Client: The target is a plasmid stabilization protein from Streptomycetaceae, or possibly one domain of it: MTWRWEYEPDQATVAGGAPAGFLAEVEKTADELVRAAEALHLHGPGFQGADEGAKHAFVSGGFFVYMVTPRSELVTIWQVTPDPLF

The starting binder is a nanobody, numbered sequentially along its chain: QVQLQESGGGLVQPGGSLRLSCAASGFTFSDAAMYWVRQAPGEGREWVSGIDEDGGRADYADSVKGRFTIARDNVKNTLYLLMDSLKSDDTAVYYCAKMTTWRVGRPYRYEYSWGQGTQVTVSS

Predicted complex (target, then binder):
């Protein structure tokens, strides 16, 4: 059982129509978020950091909104927002 | 009401360093992702760096990576940008910004809030 990330509810809903280069950066960063969450929770789900609110990650070409759910060992991406500012 | 006040800009020689500060009020600072953007004369705004709500993750534009450091102090409600190895291309007005995402149906709404900016000039 290992940590993973998913688009919530699915990729077409969250990321459909977004530029491929931007999505590549989103997914690379999601992999990093999974590794960071796994490292933080190596000692099991007894840590009291559960139920953090939605968080932002910045990437080239935009940002995305995600949540970390330690009980499920899951990072979920709720929104990707392409924006040339980023 | 959100207020962001940048300071610490100035005139510096190439290779020099500056520390920018942004005093924040009117919102719960520790709940907001924060970032810096800059705007050079005659150009659009360029994102420089962002930091997540608790300071656990910082991201940088390729043009500043390795030279700039973003930091936040959630006790003092202050965002920082530590700039080293400054180049003439870094000359710009630097703005502190916060992002709020409203999770009410999809797509989620988001808003940016910006300060008034502080001028950084890198010149011989």
């Amino acid at each position: 059982m290992t940590w993973r990330w998913e688009y919530e509810p699915d990729q077409a809903t969250v990321a459909g129509g977004a530029p491929a280069g931007f999505l590549a950066e989103v997914e690379k960063t999601a992999d990093e978020l999974v590794r960071a969450a796994e490292a933080l929770h190596l000692h099991g789900p007894g840590f009291q950091g559960a139920d953090e609110g939605a968080k932002h990650a910045f990437v080239s070409g935009g940002f995305f909104v995600y949540m970390v759910t330690p009980r499920s060992e899951l990072v979920t991406i709720w929104q990707v927002t392409p924006d040339p500012l980023f | 009401q959100v207020q962001l006040q940048e300071s610490g800009g100035g005139l510096v020689q190439p290779g020099g360093s500056l520390r920018l500060s942004c005093a924040a009020s009117g919102f719960t600072f520790s709940d907001a992702a924060m970032y810096w953007v800059r705007q050079a004369p005659g150009e659009g705004r360029e994102w420089v760096s962002g930091i997540d709500e608790d300071g656990g993750r910082a991201d940088y534009a390729d043009s500043v990576k390795g030279r700039f450091t973003i930091a936040r102090d959630n006790v003092k409600n202050t965002l920082y940008l530590l700039m080293d190895s400054l180049k003439s291309d870094d000359t710009a007005v630097y703005y502190c910004a916060k992002m709020t995402t409203w999770r009410v149906g999809r797509p989620y709404r988001y808003e940016y809030s910006w300060g008034q900016g502080t001028q950084v000039t890198v010149s011989s």

What is the site like?

Consultant: All structures and outcomes here are computed, not measured. The site centres on target strands bearing His56, Phe58, Phe63 and Gln79, flanked by helical residues around Glu32 and a tail ending in Leu85 and Phe86. The binder's CDR1 meets the strands, CDR2 reaches the helix, CDR3 spans strands and tail, and framework residues also cover the tail.

Client: What do Glu53 to Trp, Arg106 to Asn and Tyr110 to Met do to the binder?

Consultant: Together they are predicted to be deleterious. Originally, Glu53 hydrogen-bonds to target His56, Arg106 bonds to the target backbone, and Tyr110 rests on target Phe63 and Thr81. The mutant cannot be placed reliably, so its contacts are unknown.

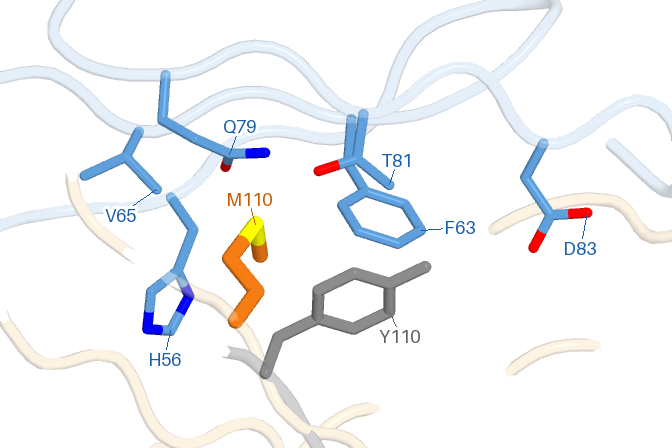
Tyr110 to Met near target Phe63 and Thr81, with the old side chain gray, the new orange and target residues blue. These views use one predicted model apiece and draw its polar contacts as dashes; only those that persist from model to model count as bonds in the text.

Client: And Asp54 to Asn with Tyr110 to Asn?

Consultant: That pair is predicted to be strongly deleterious. No dependable pose emerges, but it removes both the charge that pairs with target Lys55 and the ring that covers target Phe63. Either could matter.

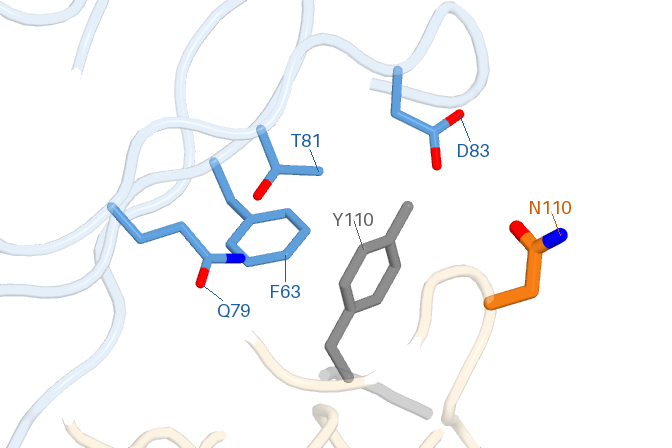
Tyr110 to Asn, overlaid on the parent's pose, near target Phe63 and Thr81.

Client: What about Asp52 to Gln, Glu53 to Tyr and Met99 to Ser?

Consultant: This mutant is predicted to be strongly deleterious, and its placement is uncertain. Both acids beside target Lys55 go, and serine is probably too small to replace methionine against target His56, Phe58, Phe63 and Phe86.

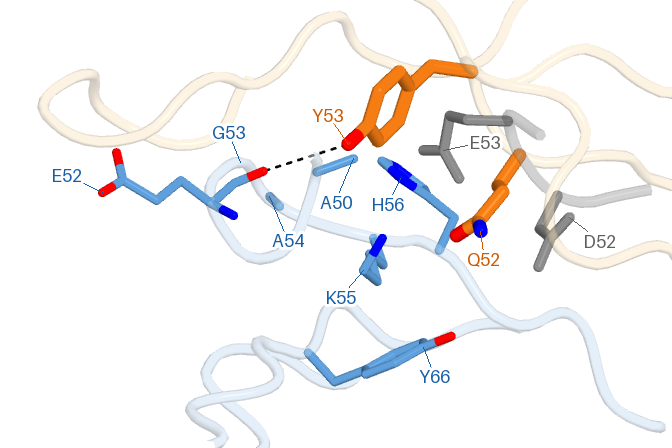
Glu53 to Tyr and Asp52 to Gln near target Lys55, His56 and Tyr66.

Client: Tyr35 to Ser, Arg57 to Phe and Met99 to Leu?

Consultant: The combination is predicted to be beneficial and becomes the parent sequence. Position 57 trades a salt bridge with target Glu32 for packing against target Thr29, Leu33 and Ala57, a largely nonpolar patch that plausibly suits a ring. Leu99 keeps methionine's partners except target Phe86, while Ser35 loses most of tyrosine's packing. The gain need not come from all three.

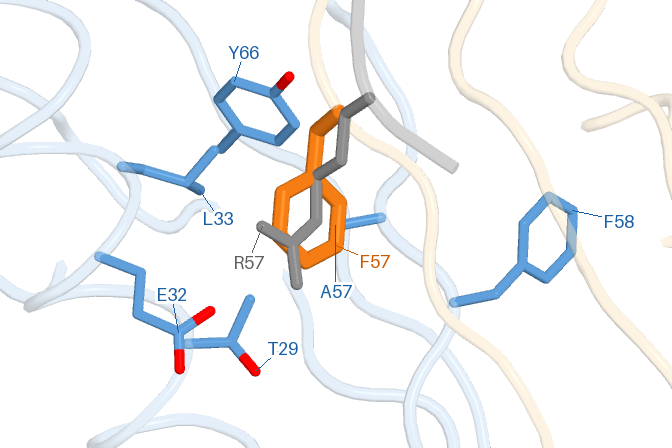
Arg57 to Phe near target Thr29, Glu32, Leu33 and Ala57.

Client: From there, Gly56 to Ser and Leu99 to Ile?

Consultant: They are predicted to be strongly deleterious. Ile99 still meets target Phe58 and Phe63 but loses His56, and Ser56 only grazes target Lys55. Isoleucine's branching near the backbone may fit poorly, or CDR2 may need glycine's flexibility.

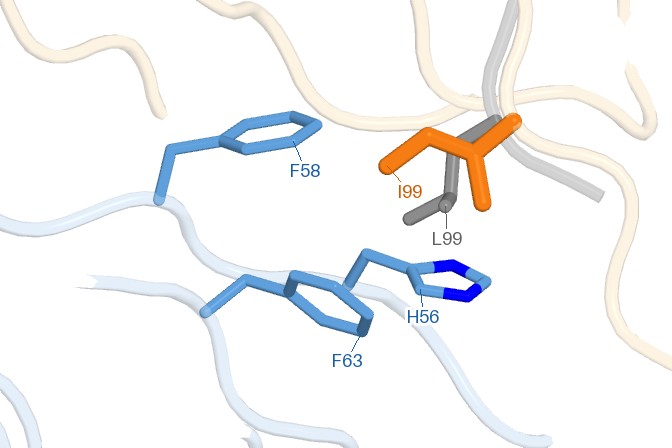
Leu99 to Ile beside target His56, Phe58 and Phe63.

Client: How about Arg106 to Gly with Tyr108 to Phe?

Consultant: The effect is predicted to be deleterious. Gly106 gives up hydrogen bonds to the backbone of target Glu8 and Trp78, whereas Phe108 preserves the contacts with target Val65 and Gln79. A looser loop or the missing hydroxyl could also contribute.

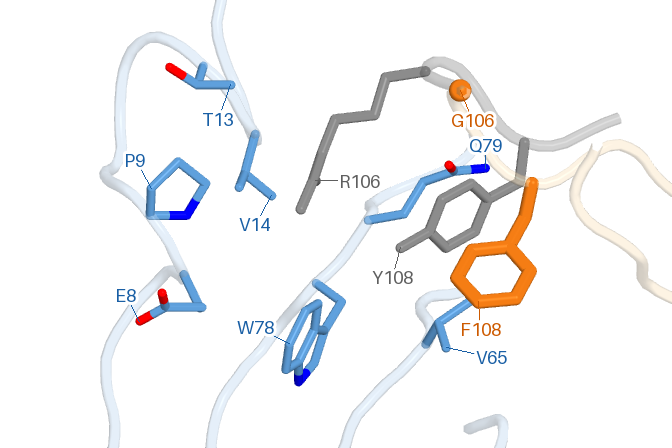
Tyr108 to Phe and Arg106 to Gly near target Glu8, Val65, Trp78 and Gln79.

Client: Met34 to Leu, Thr101 to Gln and Tyr108 to Asn?

Consultant: This set is predicted to be neutral, so the parent sequence stays. Gln101 loses threonine's packing but hydrogen-bonds to target Gln79 as well as His56. Asn108 leaves target Val65 and bonds to target Thr81, while residue 34 remains peripheral. New polar contacts may offset the lost packing.

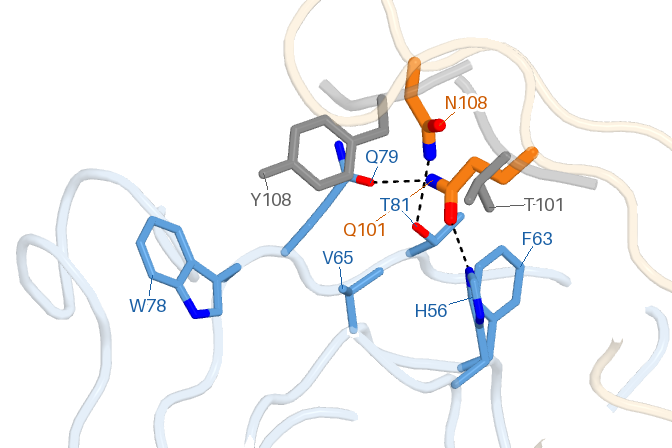
Thr101 to Gln and Tyr108 to Asn near target His56, Gln79 and Thr81.

Client: What happens with Glu53 to Pro and Tyr108 to Leu?

Consultant: The mutant is predicted to be strongly deleterious, with no trustworthy pose. Proline cannot reproduce Glu53's hydrogen bonds to target His56 and may distort CDR2. Leucine may also fit target Val65 and Gln79 less well than a flat ring.

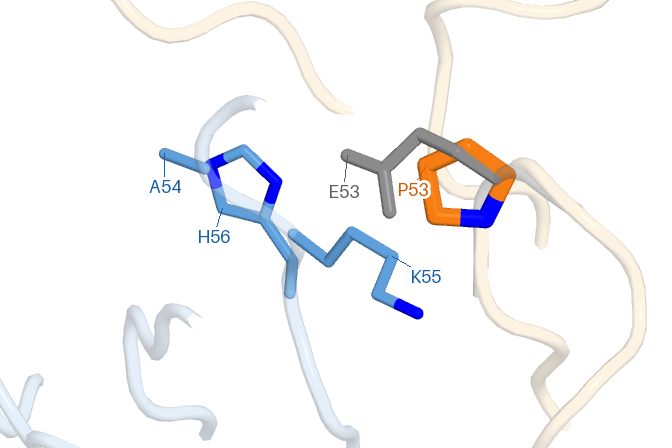
Glu53 to Pro, overlaid on the parent's pose, near target Lys55 and His56.

Client: Phe57 back to Arg, with Thr101 to Ile?

Consultant: These substitutions are predicted to be deleterious. Arg57 regains the salt bridge to target Glu32 but loses target Leu33 and Ala57. Ile101 keeps threonine's packing without its hydrogen bond to target His56. The salt bridge apparently cannot repay those losses.

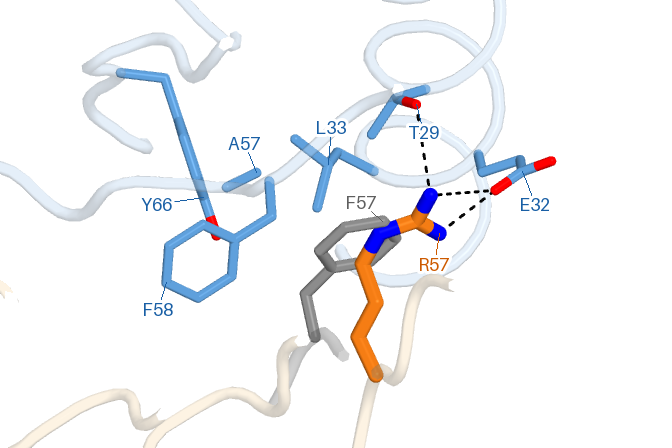
Phe57 to Arg near target Thr29, Glu32 and Leu33.

Client: Gly50 to Val and Pro107 to Gln?

Consultant: That is predicted to be strongly deleterious. Direct contacts do not explain it, since old and new residues alike only brush target Phe58 and Gln79. Elsewhere, binder Ala33, Asp52 and Glu53 lose contacts, perhaps because valine crowds its neighbours or CDR3 needs proline's rigidity.

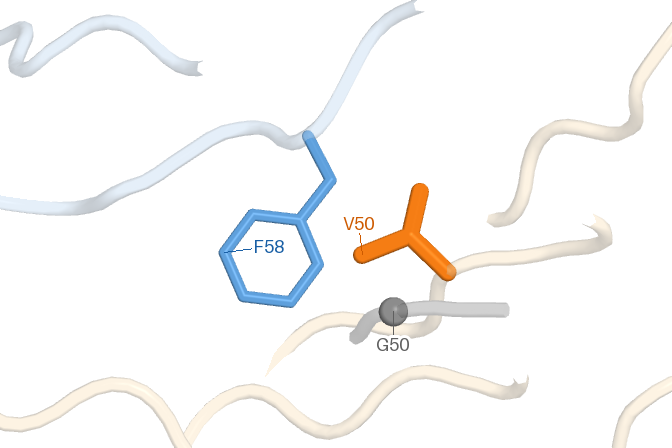
Gly50 to Val beside target Phe58.

Client: And Asp52 to Leu with Leu99 to Lys?

Consultant: The pair is predicted to be strongly deleterious. The pose is unresolved, but leucine cannot keep Asp52's hydrogen bond to target Tyr66, and lysine would bring a charge against target Phe58 and Phe63, where burial is probably costly.

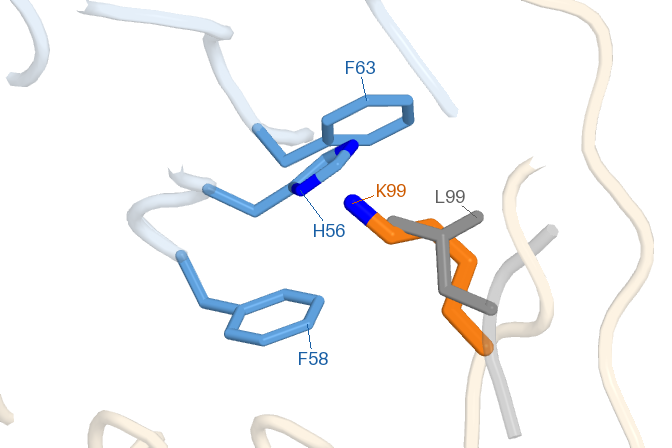
Leu99 to Lys beside target His56, Phe58 and Phe63.

Client: Asp52 to Lys, Arg106 to Leu and Tyr112 to Asp?

Consultant: These too are predicted to be strongly deleterious, without a reliable structure. Lys52 might repel target Lys55, Leu106 lacks arginine's hydrogen-bonding side chain, and Asp112 puts a charge where a ring lay against target Leu85 and Phe86.

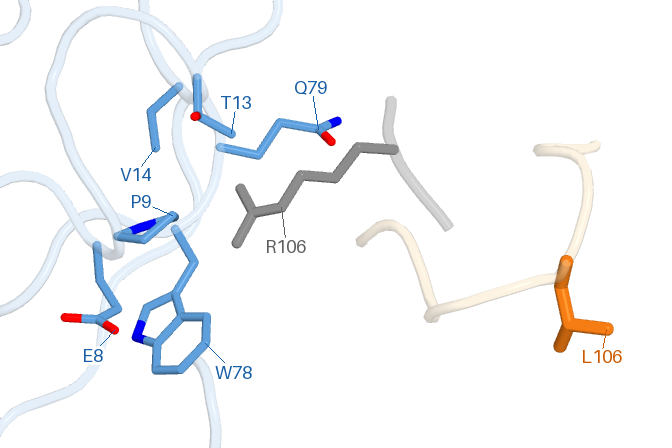
Arg106 to Leu, overlaid on the parent's pose, near target Glu8 and Trp78.

Client: What of Phe57 to Leu and Arg106 to Gln?

Consultant: This mutant is predicted to be deleterious. Leu57 reaches target Ala57 but not Thr29 or Leu33, suggesting that size matters as well as hydrophobicity. Gln106 also loses arginine's bonds to the target backbone, so the causes cannot be separated.

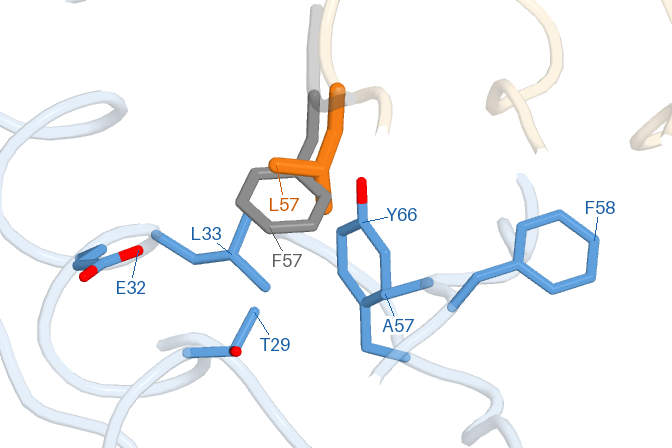
Phe57 to Leu near target Thr29, Leu33 and Ala57.

Client: Ile51 to Leu with Leu99 to Ser?

Consultant: The result is predicted to be strongly deleterious, and no pose is convincing. Ile51 hardly meets the target, so the likelier cause is serine leaving target His56, Phe58 and Phe63 uncovered, though a change inside the binder is possible.

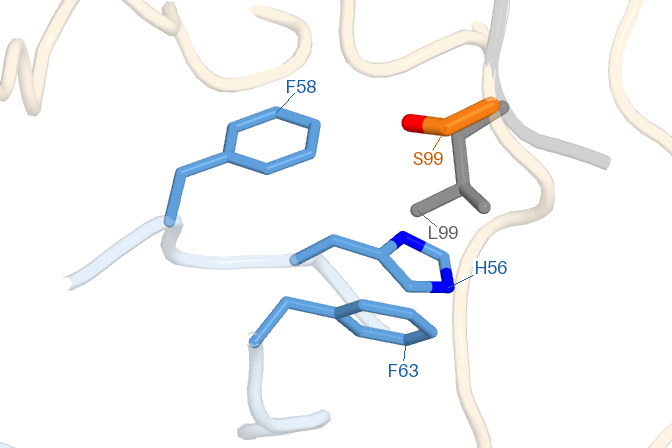
Leu99 to Ser, overlaid on the parent's pose, beside target His56, Phe58 and Phe63.

Client: Ser35 back to Tyr, with Asp52 to Asn?

Consultant: Together they are predicted to be beneficial, and both enter the parent sequence. Where serine scarcely reached target Phe58, Tyr35 lies against it and against target Leu85 and Phe86. Asn52 retains the hydrogen bond to target Tyr66. Filling that hydrophobic space probably helps, though removing the charge may too. Binder Asp59 now sits near target Glu25, another acid.

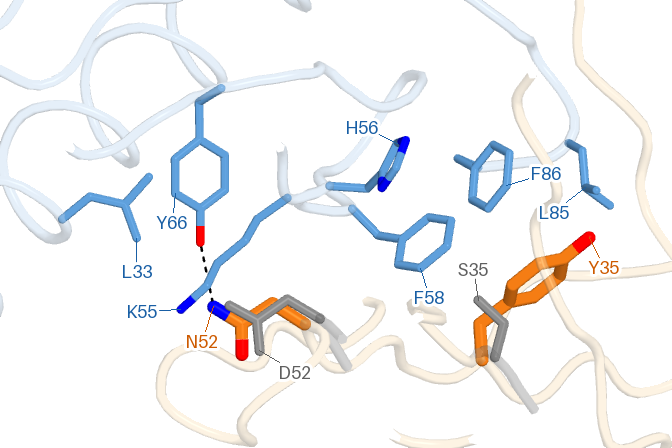
Asp52 to Asn and Ser35 to Tyr near target Phe58, Tyr66, Leu85 and Phe86.

Client: Asp59 to Thr and Arg106 to Ser?

Consultant: This mutant is predicted to be beneficial and becomes the parent sequence. Thr59 removes the like-charge pairing, packs against target Phe58 and hydrogen-bonds to its backbone. Binder Phe57 also gains target Glu32 and Ala36. Ser106 makes no lasting contact, so arginine's hydrogen bonds appear dispensable in this setting.

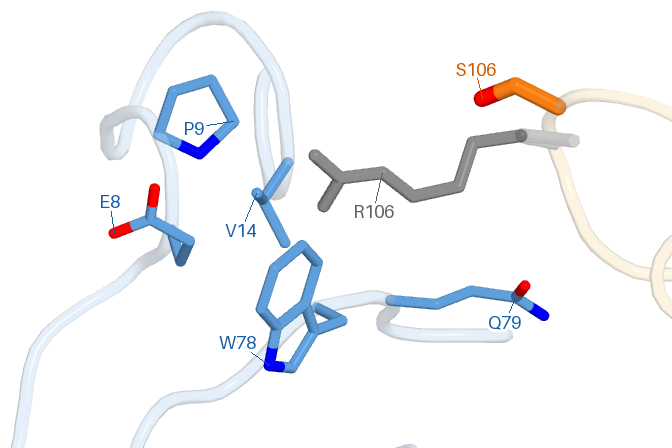
Arg106 to Ser near target Glu8 and Trp78.

Client: Thr59 back to Asp, with Tyr108 to Phe?

Consultant: The change is predicted to be strongly deleterious. Asp59 loses threonine's hold on target Phe58, and binder Phe57 loses target Glu32 and Ala36. Phe108 keeps tyrosine's contacts, which points toward position 59, although both mutants carrying Phe108 fare worse.

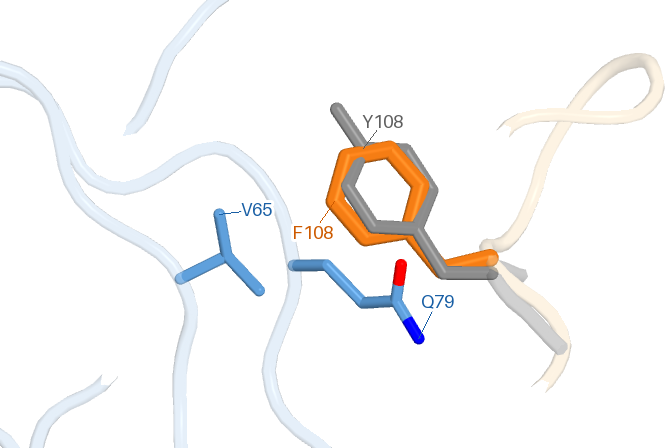
Tyr108 to Phe beside target Val65 and Gln79.

Client: Which design ranks highest overall?

Consultant: The current parent sequence, predicted to be far better than the start. It carries Asp52 to Asn, Arg57 to Phe, Asp59 to Thr, Met99 to Leu and Arg106 to Ser: QVQLQESGGGLVQPGGSLRLSCAASGFTFSDAAMYWVRQAPGEGREWVSGINEDGGFATYADSVKGRFTIARDNVKNTLYLLMDSLKSDDTAVYYCAKLTTWRVGSPYRYEYSWGQGTQVTVSS

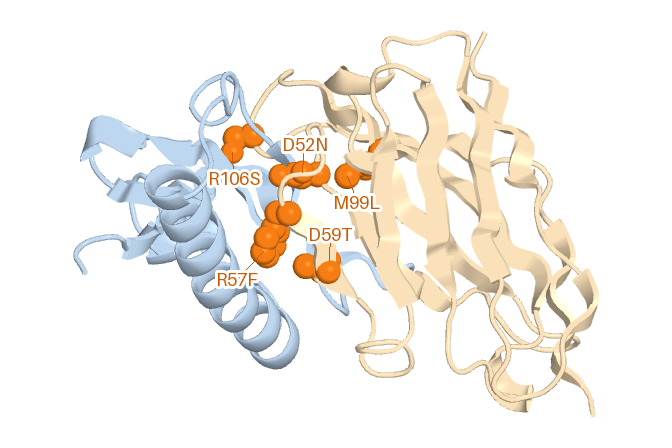
The whole complex, with the target pale blue, the binder pale orange and side chains that differ from the start as orange spheres.

Client: So what does this target want from a binder?

Consultant: No substitution appears alone, so each preference is an inference. The predictions favor hydrophobic cover over target Phe58, Phe63, Leu85 and Phe86, supplied by binder Tyr35, Trp47, Leu99, Tyr110 and Tyr112. They also favor an aromatic ring at binder position 57 against the helix, and a small, uncharged hydrogen-bonding residue such as threonine at 59.

Around that core, the favored design pairs binder Asn52 with target Tyr66, binder Glu53 and Thr101 with target His56, binder Asp54 with target Lys55, and binder Tyr108 with target Gln79. Position 106 need not touch the target.

In the binder, the predictions argue against serine, lysine or isoleucine at 99, an acid at 59, losing the rings at 57, 110 or 112, and adding side chains at Gly50 or Gly56.